Stepwise changes to a minibinder for a barley RNase H type-1 domain-containing protein

The target was an RNase H type-1 domain-containing protein from Hordeum vulgare subsp. vulgare.

Target sequence: MVPSHQGKLTANQKEEVQPKDRVQRWTKPPPGWTKLNIDGDYSEGNKTGGAGMILRDEEGQVIFSSCRYLRTCSSALEAELMACLEGISIARVWSELPMIVELDCSCAVQMIVEEGIDRSPHATLVMQLKQALGEIGEHVISHVVRSRNALADALARLGRINHRTAVWLRGIPEEVDTLCKEDSVG

Starting binder, 70 residues: MSDLEEDLLNDQENFERYKKQYERLEKELAEAEKSGDEEEVKKAKRKLEKTQEKMDVFRNEIRNDKKALQ

This is the structural model for those sequences.
Amino acid sequence: MVPSHQGKLTANQKEEVQPKDRVQRWTKPPPGWTKLNIDGDYSEGNKTGGAGMILRDEEGQVIFSSCRYLRTCSSALEAELMACLEGISIARVWSELPMIVELDCSCAVQMIVEEGIDRSPHATLVMQLKQALGEIGEHVISHVVRSRNALADALARLGRINHRTAVWLRGIPEEVDTLCKEDSVG
Amino acid sequence: MSDLEEDLLNDQENFERYKKQYERLEKELAEAEKSGDEEEVKKAKRKLEKTQEKMDVFRNEIRNDKKALQ
């Protein structure tokens, strides 16, 4: 790694590097709740995307994980919303427990929680998502920093890059196994 | 603003949203009790319980966020 080009070494006195913000990892939900982590991946170059979805219980155990290839996707925001819709749909089938839906896109979170009719280019998708949310049990929507959403990001990339659509019940694909173990230690 | 400070702010906003919802539901319960509609009383009490659980979720997330900022 090339040292900083900013010339910090021009002073003859030792300068302390400012501490970086600590990387924060995913945290377990409270007892009786689950966490559904959602992320979209998007390629501007070919207008494709990926969806990553993982539901974990109060002990951090995987209820399901999933990835999906999005053959046609117009934006990163669209990929995120499509991932959320599919993740909720899958979670409804395999869990009746209350869930915290975590996304790392503040725009998507705002569109989902905002009351009234969405007038954006994504209005139809947002309407479908709100309908799906109305059909599941107890849930909350929460924004999280990207470091707390690393597994969903990895699954979304797997879906897009490898053109892969799959669901793993009580498991994860081998490609993200190490990251899943590291995520749970937090 | 750091990413963790952003999470804290978002969790606090969610907590306040459910707290306001809880306060509205308390008024609905009081009205249902005054009217004597036993089914509306049961519905309002169930909604209060569910809203309290959601507040507790975000109270826990706020605690985690603050601990991480220290």

All structures and effects on binding here were computed, not measured.

The first step, K54R/E61M in the binder's second helix, was predicted to bind far more weakly than the starting design, which remained the reference. K54 had paired with target E138 and lain against target V140, while E61 had formed a salt bridge with target K35. Methionine cannot supply that charge, but the variant could not be placed reliably, so its contacts are unknown.

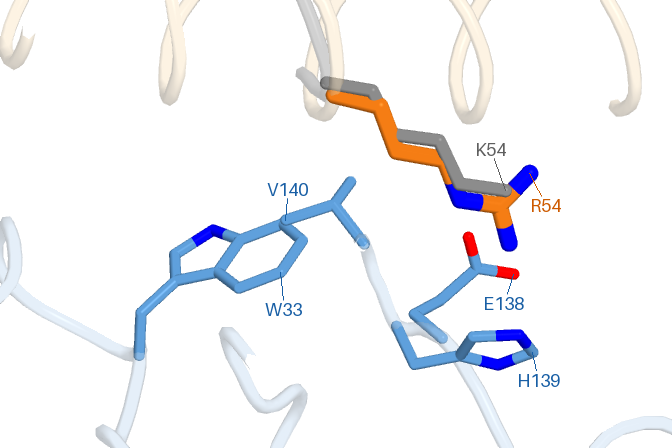
K54R laid onto the earlier pose near target W33, E138 and V140, with the old side chain gray, the new one orange and target residues blue. Dashes in these pictures mark polar contacts in a single prediction; the text follows the consensus of the predictions, so the two can differ.

S2R/Y18F/F58T rendered the binder far less potent in the prediction and gave no dependable pose. S2, in a loop, had no lasting contact, but Y18 in the first helix and F58 in the second both covered V140 on a target strand. Threonine offers much less nonpolar surface than phenylalanine, which may have left that patch poorly covered.

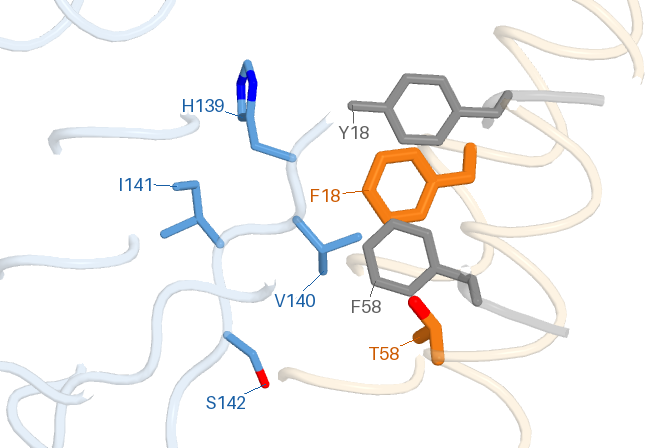
F58T and Y18F beside target V140, I141 and S142.

With E53S/N60Y, both in the second helix, the modelled interface bound better, and this became the reference. E53 had only grazed target W33, whereas serine hydrogen-bonded to target E138. N60 had scarcely reached target P30, whereas tyrosine lay against P29 and P30 in that loop. Aromatic rings sit well on prolines, and removing an acid near E138 may also have helped. The gain came although binder K54 lost its salt bridge to E138 and K50 its packing there.

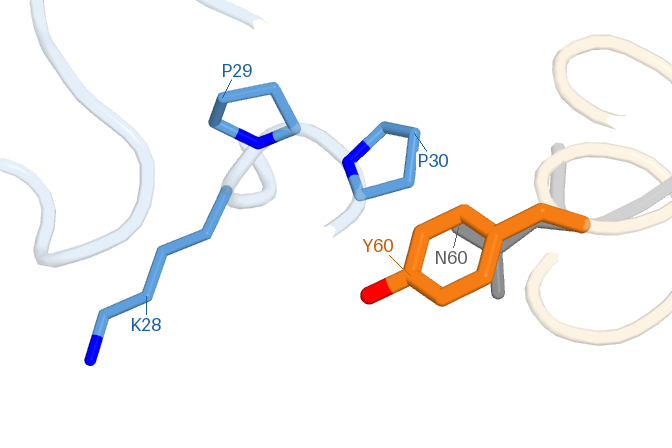
N60Y beside target K28, P29 and P30.

Swapped into the reference, D7A/S53K impaired predicted binding. In the first helix, D7 had bridged to target R148 and hydrogen-bonded to the backbone of target V145; alanine kept only a nonpolar contact with V145. Lysine at 53 merely brushed target E138, despite its complementary charge. The pose shifted and binder N14 gained hydrogen bonds to target S142 and H143, apparently too little to compensate.

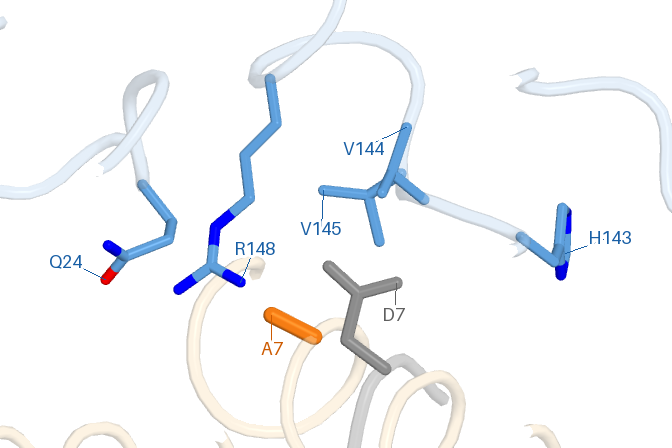
D7A beside target V144, V145 and R148.

In the N14T/E61Q/A68Y variant, the computed interaction was greatly weakened. Position 14 lost its slight contact with target I141 and S142, while Y68, near the end of the second helix, reached target T27. Q61 still hydrogen-bonded to target K35, but without the attraction of opposite charges, which is one plausible cost.

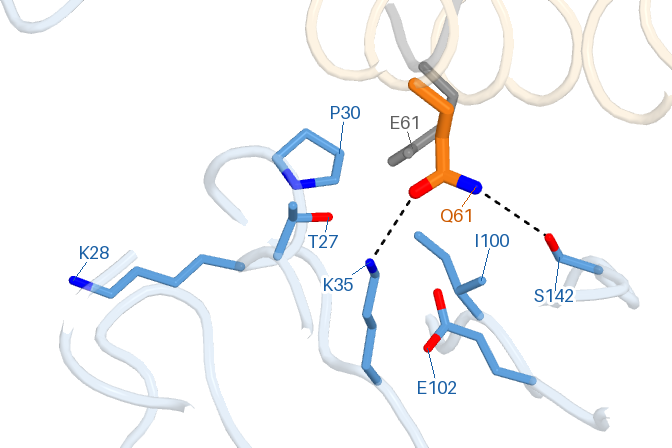
E61Q near target K35, I100 and E102.

K50R/S53A left the binder's predicted hold much looser than the reference's. R50, in the second helix, lay against target E138 more fully than lysine had, but A53 had no hydroxyl with which to hydrogen-bond to it. As with lysine at 53, losing that bond accompanied a decline, though neither step changed the serine alone.

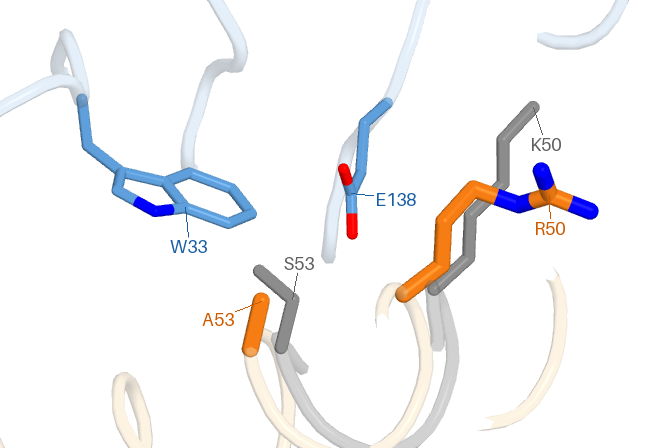
S53A and K50R near target W33 and E138.

D7Y/N10D/N64Q came out stronger in the prediction and became the reference. The pose shifted, and Y7 lay against target R25, V145 and R148 while hydrogen-bonding to target S147. D10 kept the asparagine's hydrogen bond to target H143, settled against H143, V144 and V145, and took over the bond to the V145 backbone. Binder D11 now paired with R148, and N14 engaged target S142. The old aspartate's jobs had thus passed to its neighbours, which probably let the ring add surface at little cost. Position 64, in the second helix, made no stable contact before or after.

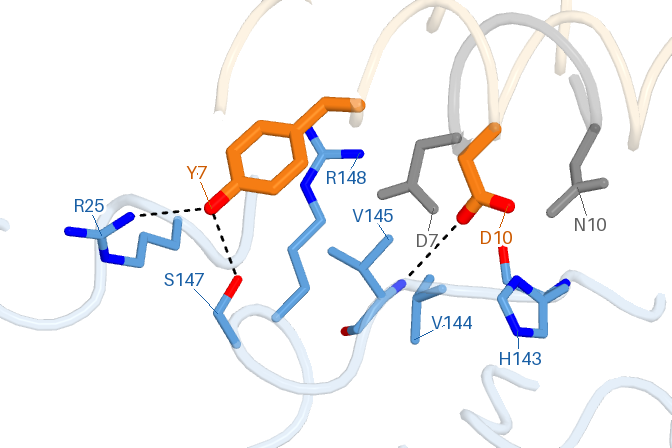
D7Y and N10D beside target R25, H143, V145, S147 and R148.

Y18H/K54L made the binder far less potent by prediction, and no trustworthy pose emerged. In the reference, Y18 rested on V113 in a target helix and hydrogen-bonded to the backbone of target I141, while K54 lay across target V140. The shorter histidine might not manage both of the tyrosine's roles, but the leucine cannot be ruled out as the cause.

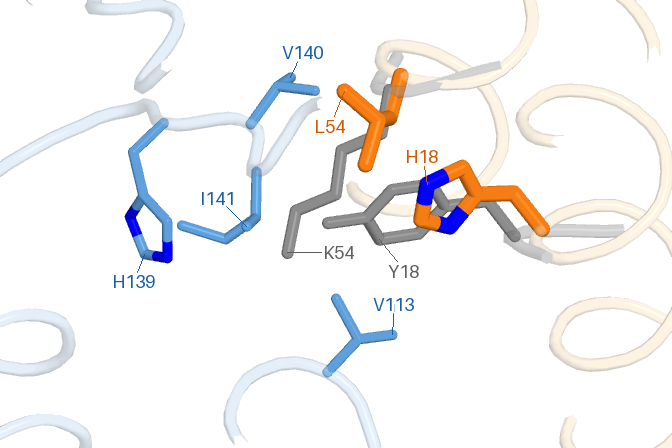
K54L and Y18H laid onto the earlier pose near target V113, V140 and I141.

For Q21R/E61K, the modelled interface bound far worse. Position 21, in the first helix, remained marginal, just reaching target E115. K61 found a salt bridge with target E102 and a hydrogen bond to target S142, but put a positive charge beside target K35, the glutamate's former partner. That repulsion may have contributed to a shift in pose that cost binder Y7 its contact with target R148.

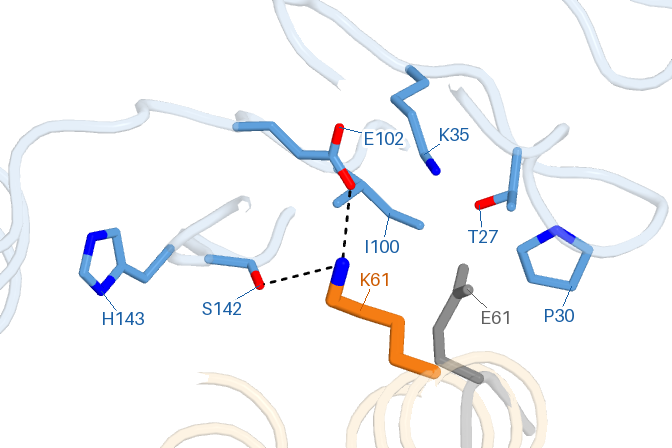
E61K near target K35, E102 and S142.

Introducing N14R/E61P severely impaired predicted binding and left the pose unresolved. N14 had hydrogen-bonded to target S142 and the backbone of H143, a close fit that a long arginine might not reproduce. Proline would both remove the salt bridge to target K35 and tend to disrupt the second helix.

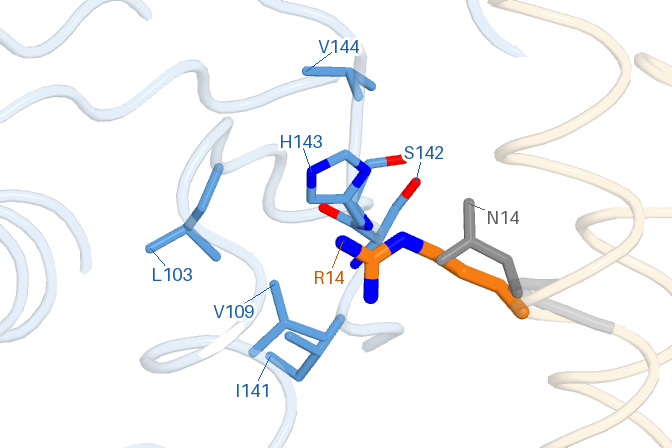
N14R laid onto the earlier pose near target V109, S142 and H143.

With E6K/D10N, both in the first helix, the predicted interaction was much weakened. E6 had rested against target V145, and lysine made no lasting contact. N10 retained hydrogen bonds to target H143 and the V145 backbone, so the contacts hardly explain so large a drop. Making this face more positive near target R148 may have mattered.

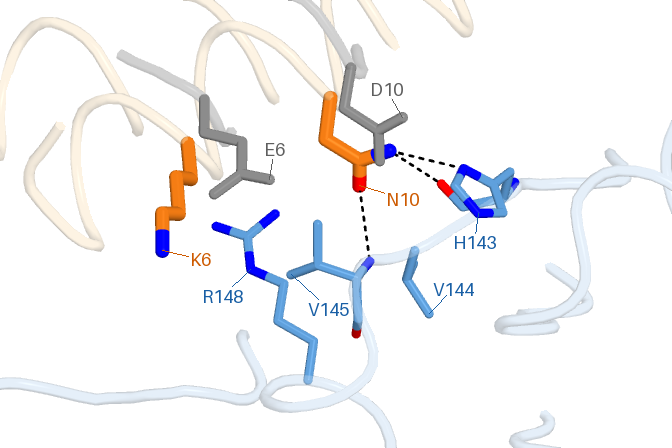
D10N and E6K near target H143, V145 and R148.

D3N/Y7D left the computed hold far looser. N3, early in the first helix, gained a contact with target V145, and D7 recovered its original bonds to target R148 and the V145 backbone. However, the ring's contacts with target R25 and S147 disappeared, the pose shifted, and binder D10 lost its grip on V145. The two aspartates seem to have competed for one backbone site.

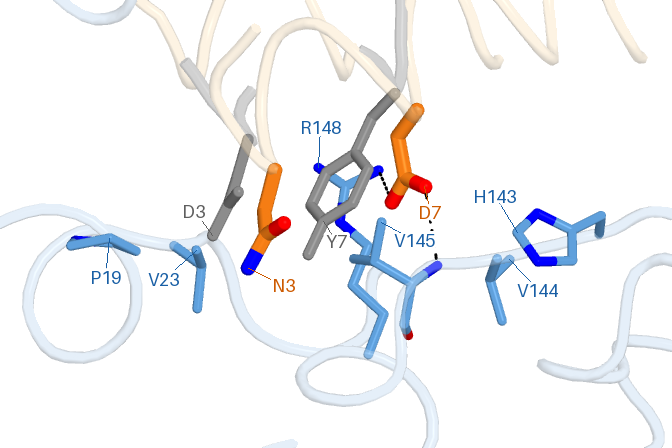
Y7D and D3N near target V145 and R148, with the old binder laid onto the new pose.

D10M/F58M/D65G was predicted to be far weaker than the reference. M10 still lay along target H143 to V145, but without the aspartate's hydrogen bonds. M58 kept target V140 but lost S142, and G65 gave up a salt bridge to target R148 while putting a poor helix former into the second helix. Any of these could have contributed.

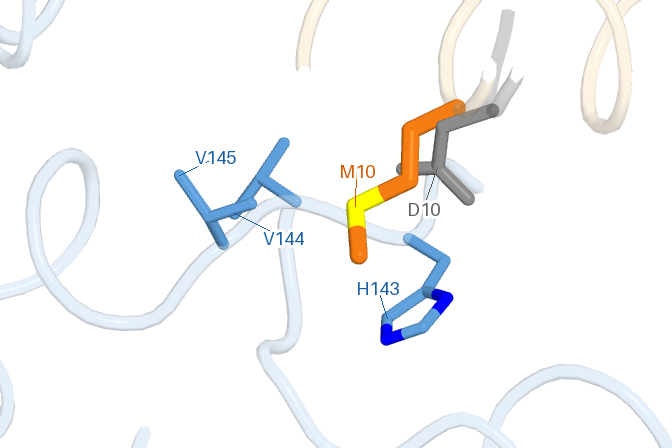
D10M beside target H143, V144 and V145.

E40K/A44V rendered the binder more potent in the prediction and was carried forward as the reference. Both positions lie in the second helix, and neither made a stable target contact before or after. The contacts do not explain the gain; an indirect effect on the binder's fold or charge is possible.

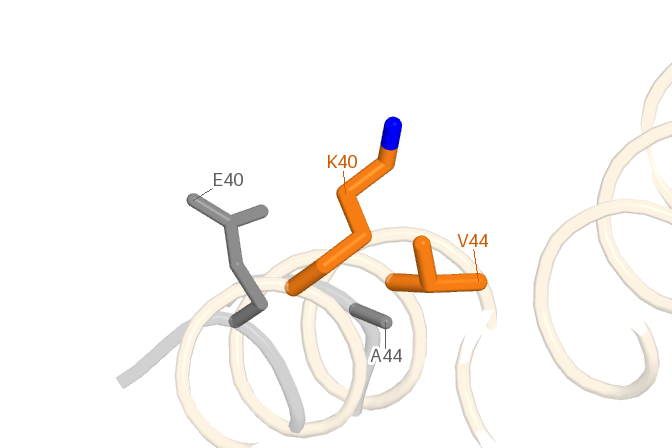
E40K and A44V, with no target residue close enough to be drawn.

For D11Q/Y18M/E61Q, the interface was predicted to bind far worse, with no reliable placement of the binder. The glutamines removed the charges that had paired with target R148 and K35. Methionine, though nonpolar enough for target V113 and V140, could not replace the tyrosine's hydrogen bond to the target I141 backbone.

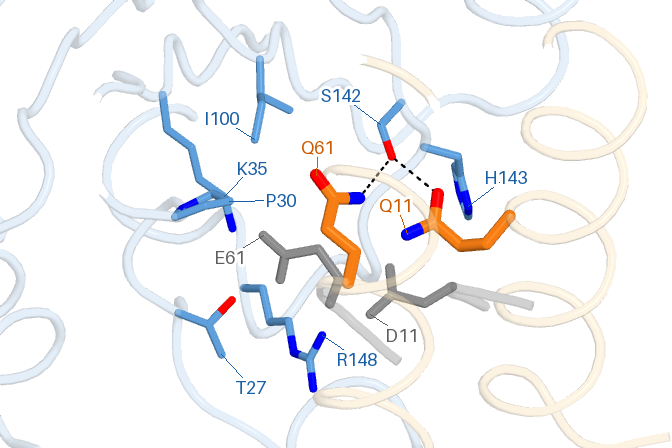
E61Q and D11Q with target K35, S142, H143 and R148.

D10L/F58T/Y60V sharply impaired modelled binding, and again the pose was uncertain. Leucine cannot make the hydrogen bonds D10 had made to target H143 and V145. The other replacements put small branched side chains where rings had covered target V140 and S142 and the target prolines P30 and P31, probably sacrificing buried surface.

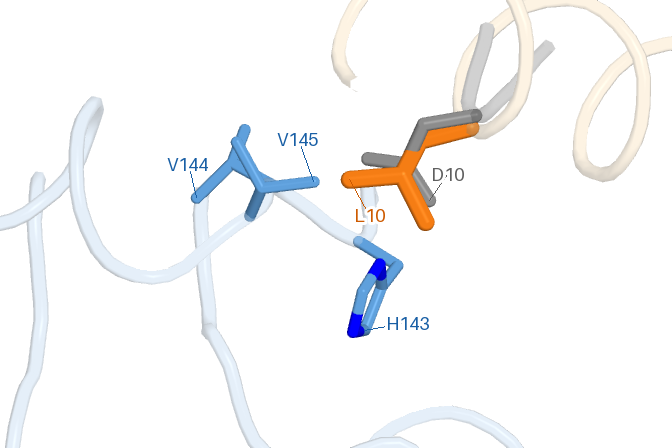
D10L laid onto the earlier pose beside target H143, V144 and V145.

In the D10N/Q21S variant, the computed interaction was greatly weakened. N10 still hydrogen-bonded to target H143, but no longer to the V145 backbone. Serine was apparently too short to keep the hydrogen bond Q21 now made to the target V113 backbone, and a new bond from binder R17 to target Q110 did not make up the difference. Both returns to asparagine at 10 had fared badly, each alongside another replacement.

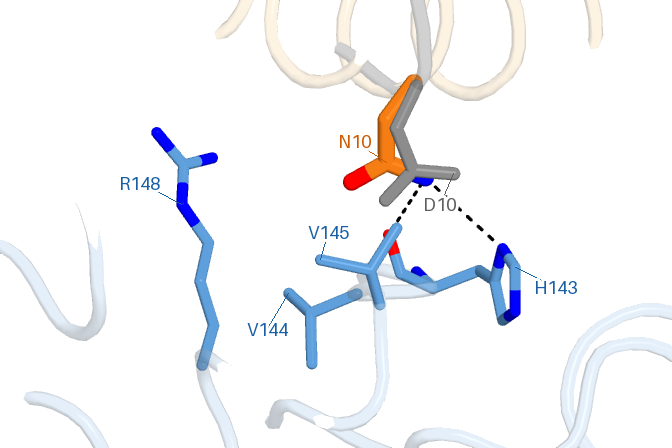
D10N near target H143, V144, V145 and R148.

The best design overall combined E53S/N60Y, D7Y/N10D/N64Q and E40K/A44V. It was predicted to bind far better than the start, with a confidently modelled interface.

Final binder: MSDLEEYLLDDQENFERYKKQYERLEKELAEAEKSGDEEKVKKVKRKLEKTQSKMDVFRYEIRQDKKALQ

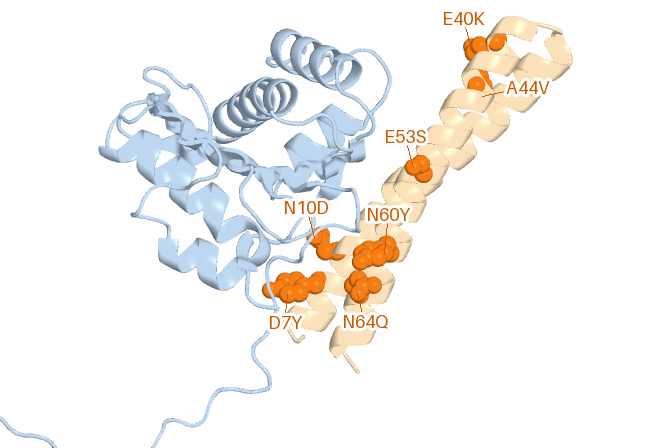
The final complex, with the target pale blue, the binder pale orange and side chains that differ from the start as orange spheres.

The predictions favor a binder that follows the target's strand and loop from V140 to V145 with both helices. On the first helix, they favor tyrosine at 7 against target R25, V145 and R148, aspartate at 10 for target H143 and the V145 backbone, and an acid at 11 for R148. Asparagine at 14 suits target S142 and H143, while tyrosine at 18 and glutamine at 21 reach the target backbone at I141 and V113.

On the second helix, the favored design covers target V140 with K54, V57 and F58, offers a serine at 53 to target E138, and lays an aromatic ring at 60 on the target's proline loop. Acids at 61 and 65 meet target K35 and R148. The predictions argue against neutralizing or reversing the interface acids, shrinking the rings, or putting proline or glycine in this helix. Since every step combined replacements, these preferences are inferences from groups of changes.